# Designing a nanobody against a DUF3194 protein

The target is a DUF3194 domain-containing protein from the TACK group: METVEDIGLPELTSEQIEELCSVAEEAARKHVLSKVSPKRIESLNISVETEGTKPVTITVDVEVSLSPIMKNFNVEKLADEAVKEAFSSVEKYLRELKCQSEK

The starting binder is a 123-residue nanobody: QVQLVESGGGLVQAGGSLRLSCAASESIFSLYYMGWFRQAPGPEREFVATIRTAYQLKYYRNSVKGRFTISRDNAKNTVYLQMNNMKPEDTAVYYCAAYPTPAPGDISGADYWGQGTQVTVSS

In silico complex, binder last:
């Protein structure tokens, strides 16, 4: 099947969509855990939602709640950084798929 | 030369809806993350939402989730911000921005900014 040339998003299989969600979630989680000890985390909710099939829309959300002892820590910045890592990982995955299909 | 053009701002009653548009050149639209920021009176712009138009990757500030939707129209090289159930605290100048790298929430990373469009929500 030929790739669509619109703005570069390939048509994805169900398995690829599941892998994208896993890649995004893992990247966000890894980033959070690299910045704060699990002992200081009261909750960590990473949501990766997909919608549609061509093109697929992917929405990433990271919600972090830390122990009160971490009162000076910027949780919103941590969440934004985790999303940045998730985006980077998803884009890497998609670029690798596009490169494979063009060869 | 103006690279990003916002439109759609105005006055709306609390609970109402507005749709902002940001038209970009094809090169910006196809290669950049695009996002919306807002500035109430004060020194800093606040992140609202971002989309990577090529891949439809989206992220929203917690305060607008469920009320605002960012979307795109590839044929018009335009990004939209649909704002529903608006509140007085949404009152601000809204700016469209374009980033060359994945940096949601990072004002310093933007290469292009629009001129801004005023949104006022009255009670």
């Amino acid at each position: 099947m030929e790739t669509v040339e619109d703005i570069g998003l390939p048509e994805l299989t169900s398995e690829q969509i599941e892998e994208l969600c896993s890649v995004a979630e893992e990247a966000a989680r890894k980033h959070v855990l690299s910045k704060v000890s699990p002992k200081r985390i009261e909750s960590l909710n990473i949501s990766v939602e997909t919608e549609g099939t061509k093109p697929v829309t992917i929405t990433v959300d990271v919600e972090v709640s830390l122990s009160p002892i971490m009162k000076n820590f910027n949780v919103e910045k941590l969440a934004d950084e985790a999303v940045k890592e998730a985006f980077s990982s998803v884009e890497k995955y998609l670029r690798e798929l596009k490169c494979q299909s063009e060869k | 030369q103006v690279q990003l053009v916002e439109s759609g701002g105005g006055l709306v009653q609390a609970g109402g809806s507005l749709r902002l548009s940001c038209a970009a050149s094809e090169s910006i639209f196809s290669l950049y993350y695009m996002g919306w920021f807002r500035q109430a009176p004060g020194p800093e712009r606040e992140f609202v939402a971002t989309i990577r138009t090529a891949y439809q990757l989206k992220y929203y500030r917690n305060s607008v989730k469920g009320r605002f939707t960012i979307s795109r129209d590839n044929a018009k090289n335009t990004v939209y911000l649909q704002m529903n159930n608006m509140k007085p605290e949404d009152t601000a100048v809204y700016y469209c921005a374009a980033y060359p790298t994945p940096a949601p929430g990072d004002i310093s990373g933007a290469d292009y900014w629009g001129q801004g469009t005023q949104v006022t929500v009255s009670s």

The site spans a target helix running through Glu76, Asp80, Phe87, Glu91 and Lys98, a strand from Thr57 to Asp61, and loop residues near Gly8 and Pro55. The nanobody's CDR2 pairs with the strand and reaches across to the helix, joined by CDR1, CDR3 and some framework residues. Both chains are numbered sequentially, without an antibody numbering scheme.

Nothing here has been made or tested, so every structure and outcome is a computed prediction. Each round mutates the working design, meaning the best one so far, and is judged against it.

## CDR2 between strand and helix

In round 1, the Q56G mutation severely compromises predicted affinity. The binder's Gln56 rests against target Pro55 and Thr57, hydrogen bonds to Thr57, and pairs its backbone with Ile58. With glycine, the model finds no convincing way to dock. Losing the side chain and loosening the backbone may both hurt in this sequence context. Gln56 stays.

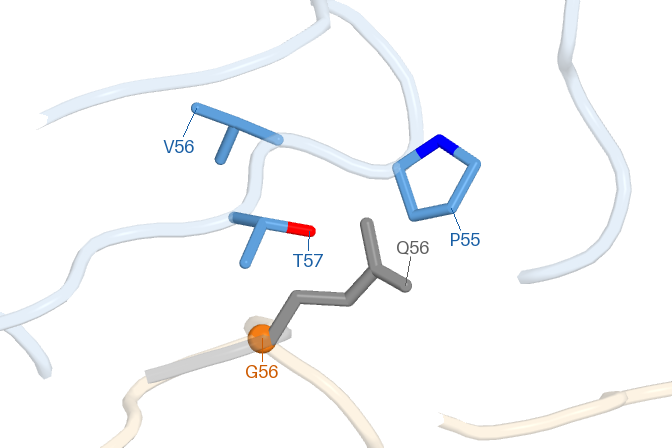
Q56G near target Pro55, Val56 and Thr57, with the old side chain in gray, the new residue in orange and the target in blue. These views use one predicted model apiece and draw its polar contacts as dashes; only those that persist from model to model count as bonds in the text.

In round 2, the Y59W variant is predicted to engage the target far less strongly than the working design. The binder's Tyr59 lies on the helix against Asp80, Val83 and Phe87, and hydrogen bonds to Asp80. Tryptophan is bulkier and lacks the hydroxyl, which could explain why no reliable complex emerges. It is dropped.

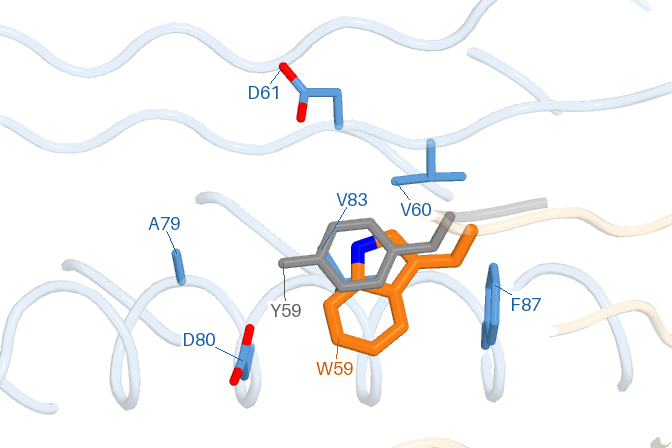
Y59W among target Val60, Asp61, Ala79, Asp80, Val83 and Phe87.

Round 3 applies L57Y and yields a much looser binder in the model, with no dependable placement. The binder's Leu57 nestles among target Ile58, Phe87 and Val90, a hydrophobic patch where strand meets helix. A long ring with a polar tip probably fits there poorly, and leucine remains.

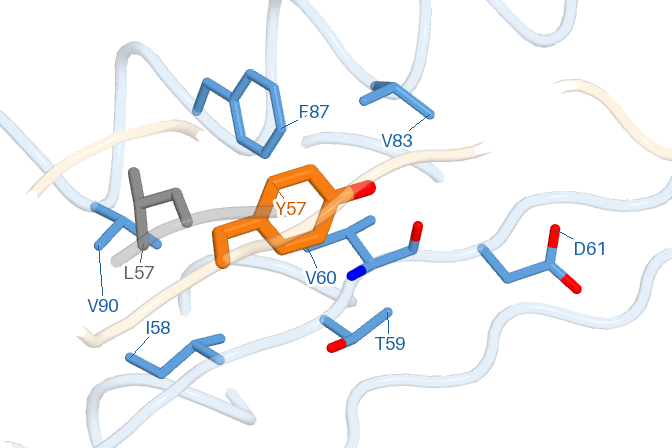
L57Y, laid onto the earlier design's pose, with target Ile58, Val60, Val83, Phe87 and Val90.

## Around the target's Phe87

In round 4, Y33R+T50A+R52Y sharply reduces predicted affinity. In the working design, Tyr33 leans on target Phe87 and Glu91 and hydrogen bonds to the latter, Arg52 forms a salt bridge with Glu91, and Thr50 grazes Phe87. The variant has no trustworthy bound structure. Swapping the ring and the charge may disrupt the arrangement around Glu91, but no single mutation can be blamed, and none is kept.

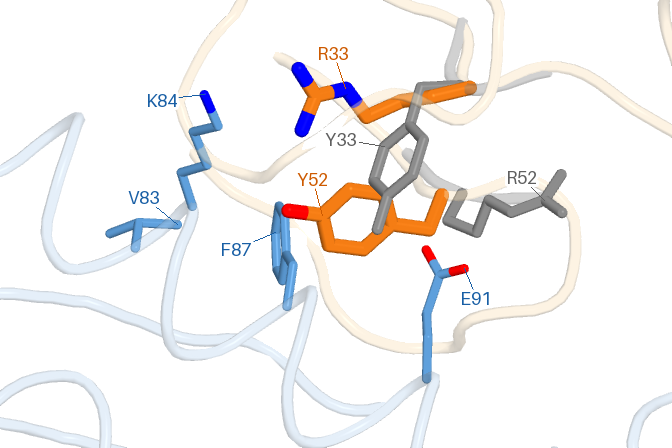
R52Y and Y33R, laid onto the earlier design's pose, beside target Val83, Lys84, Phe87 and Glu91.

Round 5's T50V+A54K+P102S variant is expected to bind far less strongly than the working design, and its docking is unresolved. The binder's Pro102 sits against target Phe87, which Thr50 only brushes, while Ala54 skims Ile7, Gly8 and Leu9. A lysine at 54 could be repelled by the target's nearby Lys98, though the other two mutations may contribute. All three are set aside.

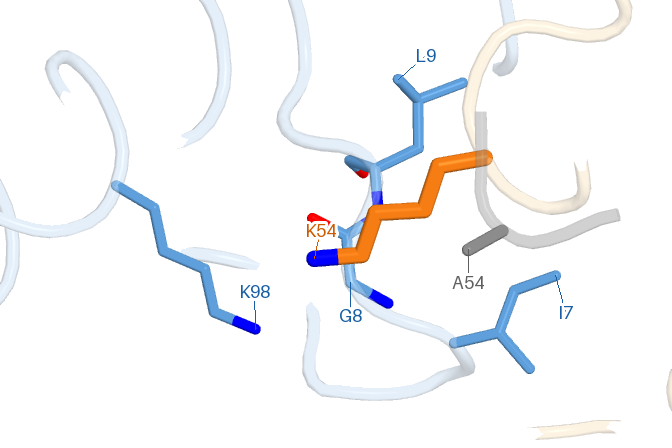
A54K, laid onto the earlier design's pose, near target Ile7, Gly8, Leu9 and Lys98.

Round 6 makes Y59F, which yields a much looser predicted binder with no reliable pose. Phenylalanine retains the ring that meets target Val83 and Phe87 but has no hydroxyl to offer Asp80. Together with the tryptophan result, this suggests that the hydrogen bond matters and an aromatic ring alone is insufficient. Tyr59 stays.

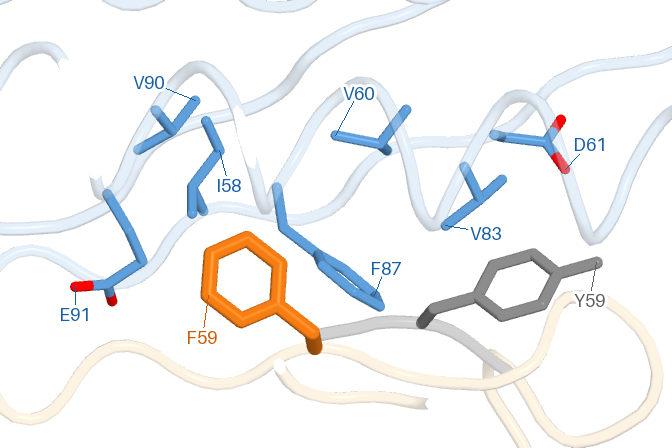
Y59F with target Ile58, Val60, Asp61, Val83, Phe87, Val90 and Glu91.

## The strand edge and CDR1

In round 7, R52H+Q56G+K58T boosts predicted affinity. His52 rests against target Glu91 in place of arginine's salt bridge. Gly56 gives up glutamine's side-chain contacts but holds the backbone bond to Ile58. Thr58 preserves the backbone bonds to Ile58 and Val60, and trades lysine's packing against Thr57 and Thr59 for a hydrogen bond to Thr59. The binder's framework Arg72 also comes to lie on target Pro55.

Q56G is very damaging alone, so its effect evidently depends on its companions. Threonine favors strand conformations and might offset glycine's flexibility, but the credit belongs to the trio, which enters the working design together.

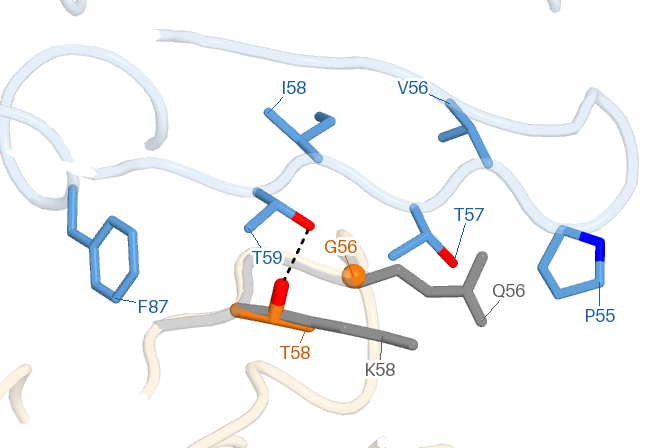
K58T and Q56G along target Pro55 through Thr59, with Phe87 also drawn.

In round 8, the L31R variant engages the target more strongly than the working design does, according to the model. Neither leucine nor arginine at this CDR1 position makes lasting contact with the target. Elsewhere, the binder's Arg72 gains a hydrogen bond to target Thr57, Thr58 switches from hydrogen bonding with Thr59 to packing against it, and His52 loses touch with Glu91. These shifts do not clearly explain the gain. Arg31 is carried forward.

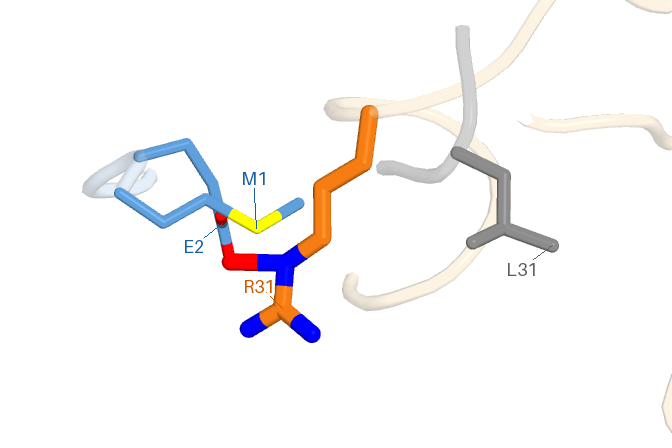
L31R, shown with target Met1 and Glu2.

Round 9 applies T58R and yields a far looser predicted binder that the model cannot place with confidence. The binder's Thr58 pairs with the backbone of target Ile58 and Val60 and rests on Thr59. Arginine might disturb that pairing, but length and charge alone are a weak explanation, since the starting design accommodates lysine here. Threonine is retained.

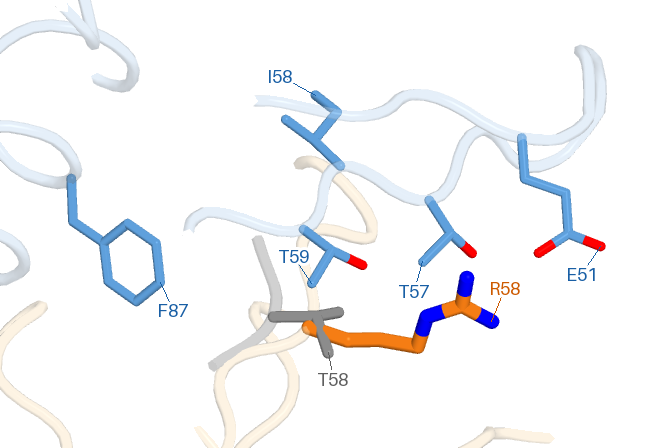
T58R, laid onto the earlier design's pose, near target Glu51, Thr57, Ile58, Thr59 and Phe87.

## The far end of the helix

In round 10, the A54E mutation raises predicted affinity. The binder's Ala54 only skims target Gly8 and Leu9, whereas glutamate settles against Gly8 and forms a salt bridge with Lys98. The new charge pair plausibly outweighs the loss of the hydrogen bond between binder Arg72 and target Thr57. It also fits the suspicion about lysine in round 5. Glu54 joins the working design.

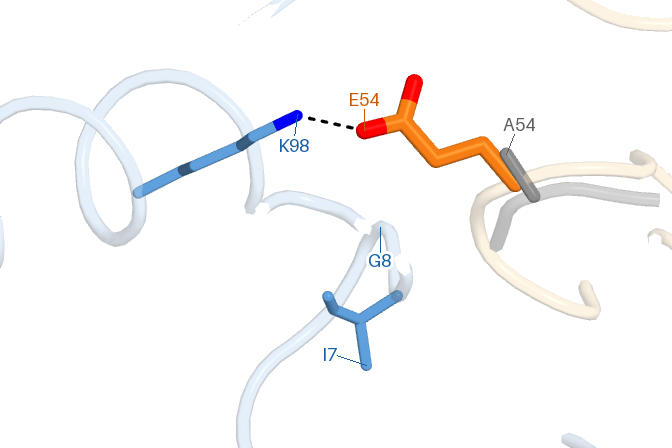
A54E beside target Ile7, Gly8 and Lys98.

Round 11's Y33L variant is predicted to bind far less strongly than the working design, and no credible complex appears. The binder's Tyr33 contacts both target Phe87 and Glu91. Leucine is hydrophobic but has neither the flat ring nor the hydroxyl that bonds to Glu91, and either loss could matter. It is discarded.

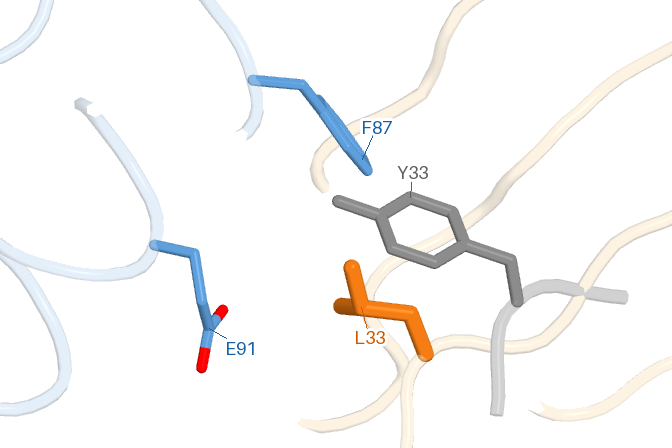
Y33L next to target Phe87 and Glu91.

Round 12 tries Y33D, which yields a much looser binder in the prediction, again with uncertain docking. Aspartate removes the ring from target Phe87 and brings a negative charge toward Glu91. With both a hydrophobic and an acidic replacement faring poorly, the site seems to favor tyrosine's combination of ring and hydrogen-bond donor. Tyr33 remains.

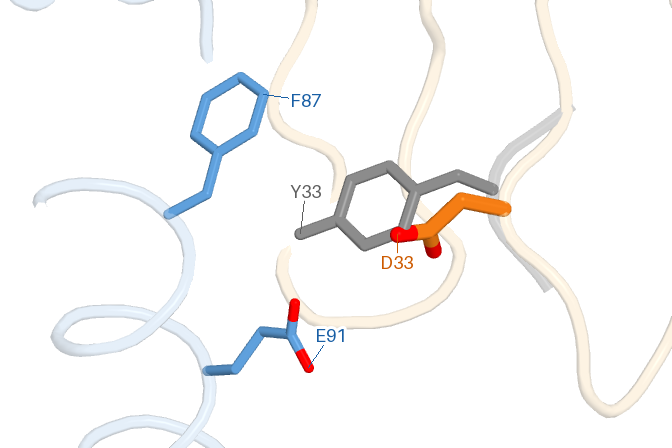
Y33D, laid onto the earlier design's pose, next to target Phe87 and Glu91.

## CDR3 and the CDR2 strand

In round 13, E54L+T58Y+P104Y badly compromises predicted affinity and leaves no well-defined complex. Leucine cannot reproduce Glu54's salt bridge to target Lys98. One tyrosine replaces Thr58 in the paired strand, and the other replaces Pro104, which by now rests on target Asp80. Lost charge pairing and added bulk are both plausible causes, but they cannot be separated here. The working design stands.

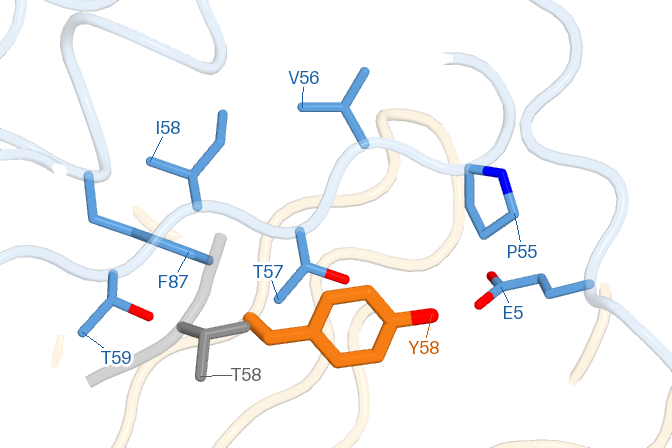
T58Y near target Glu5, Pro55 through Thr59, and Phe87.

In round 14, the P102S variant is expected to engage the target less strongly than the working design, though it still docks. The binder's Pro102 touches target Lys84 and Phe87. Serine keeps Phe87 and adds a hydrogen bond to Ser88, but lets go of Lys84. The binder's Arg72 regains its bond to Thr57, while Arg61 loses its packing on Glu76 and its salt bridge to Asp80. The new hydrogen bonds apparently do not repay these losses, and proline's rigidity may also help shape CDR3. Pro102 is kept.

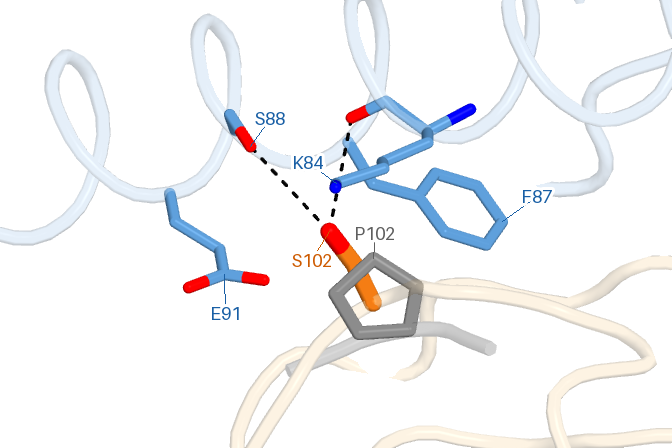
P102S with target Lys84, Phe87, Ser88 and Glu91.

Round 15 applies G56D+P102G+P104K and yields a far looser predicted binder with no settled pose. Aspartate adds a charge where Gly56 bonds to the backbone of target Ile58. Meanwhile, CDR3 loses both prolines that meet the helix at Asp80, Lys84 and Phe87. A floppier loop could be responsible, but the individual effects are unknown, and the set is dropped.

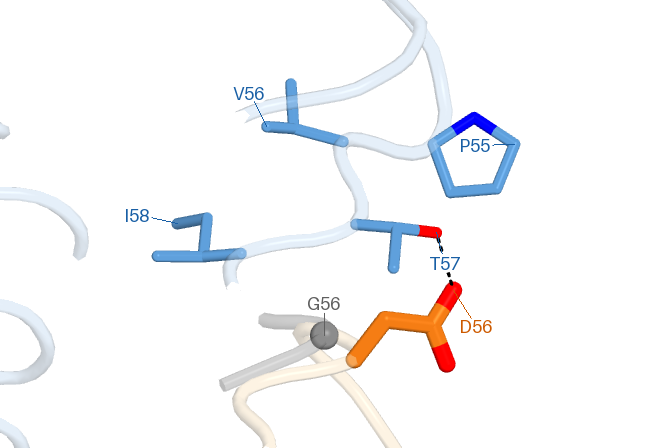
G56D beside target Pro55, Val56, Thr57 and Ile58.

In round 16, the L57I mutation greatly weakens predicted affinity, and the model offers no reliable complex. Isoleucine matches leucine in size and hydrophobicity but branches closer to the backbone. Taken with L57Y, this suggests that the patch formed by target Ile58, Phe87 and Val90 is selective for shape. Leu57 stays.

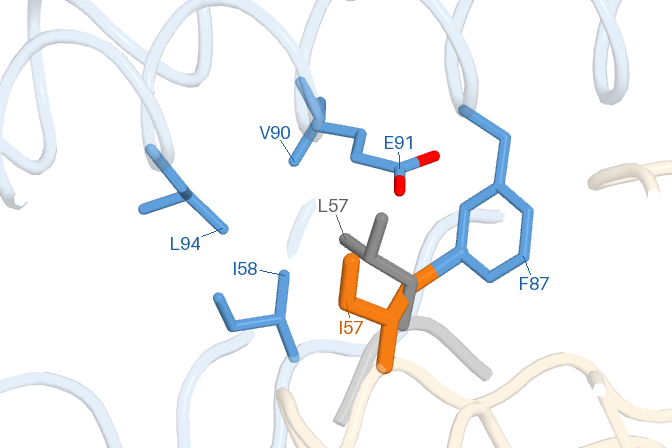
L57I among target Ile58, Phe87, Val90, Glu91 and Leu94.

## The assembled interface

The best design overall comes from round 10 and carries L31R+R52H+A54E+Q56G+K58T. It is predicted to bind far better than the start, through a confidently modelled interface.

Its sequence is: QVQLVESGGGLVQAGGSLRLSCAASESIFSRYYMGWFRQAPGPEREFVATIHTEYGLTYYRNSVKGRFTISRDNAKNTVYLQMNNMKPEDTAVYYCAAYPTPAPGDISGADYWGQGTQVTVSS

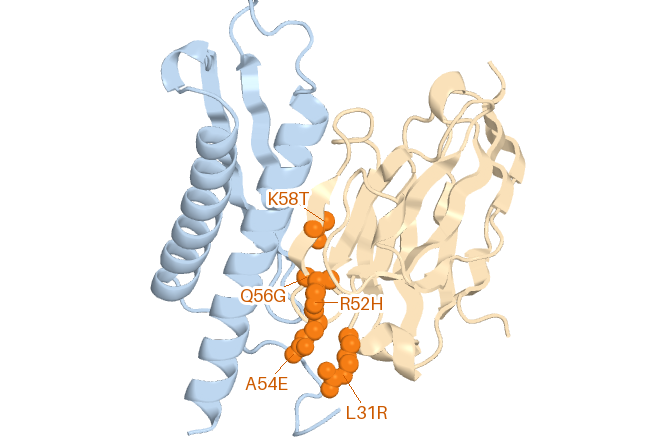
The final complex, with the target in pale blue, the binder in pale orange and side chains that differ from the start as orange spheres.

## What this target wants

The predictions favor a CDR2 that pairs backbone to backbone with target Ile58 and Val60 through binder positions 56 and 58, with Leu57 filling the hydrophobic patch between strand and helix. Gly56 and Thr58 are favored as a set with His52.

On the helix, they favor tyrosines at 33 and 59, each touching target Phe87 and hydrogen bonding to an acid, Glu91 and Asp80 respectively. Glutamate at 54 complements target Lys98, and proline is preferred to serine at 102. Arg31 helps for reasons the contacts leave unclear. The binder's Tyr55, Tyr60, Arg61, Lys65 and Arg72 also contact the target but are never varied, and Pro104 changes only alongside other mutations.

The predictions argue against glycine at 56 on its own, arginine at 58, and every replacement tried at 33, 57 and 59, including swaps as conservative as Y59F and L57I.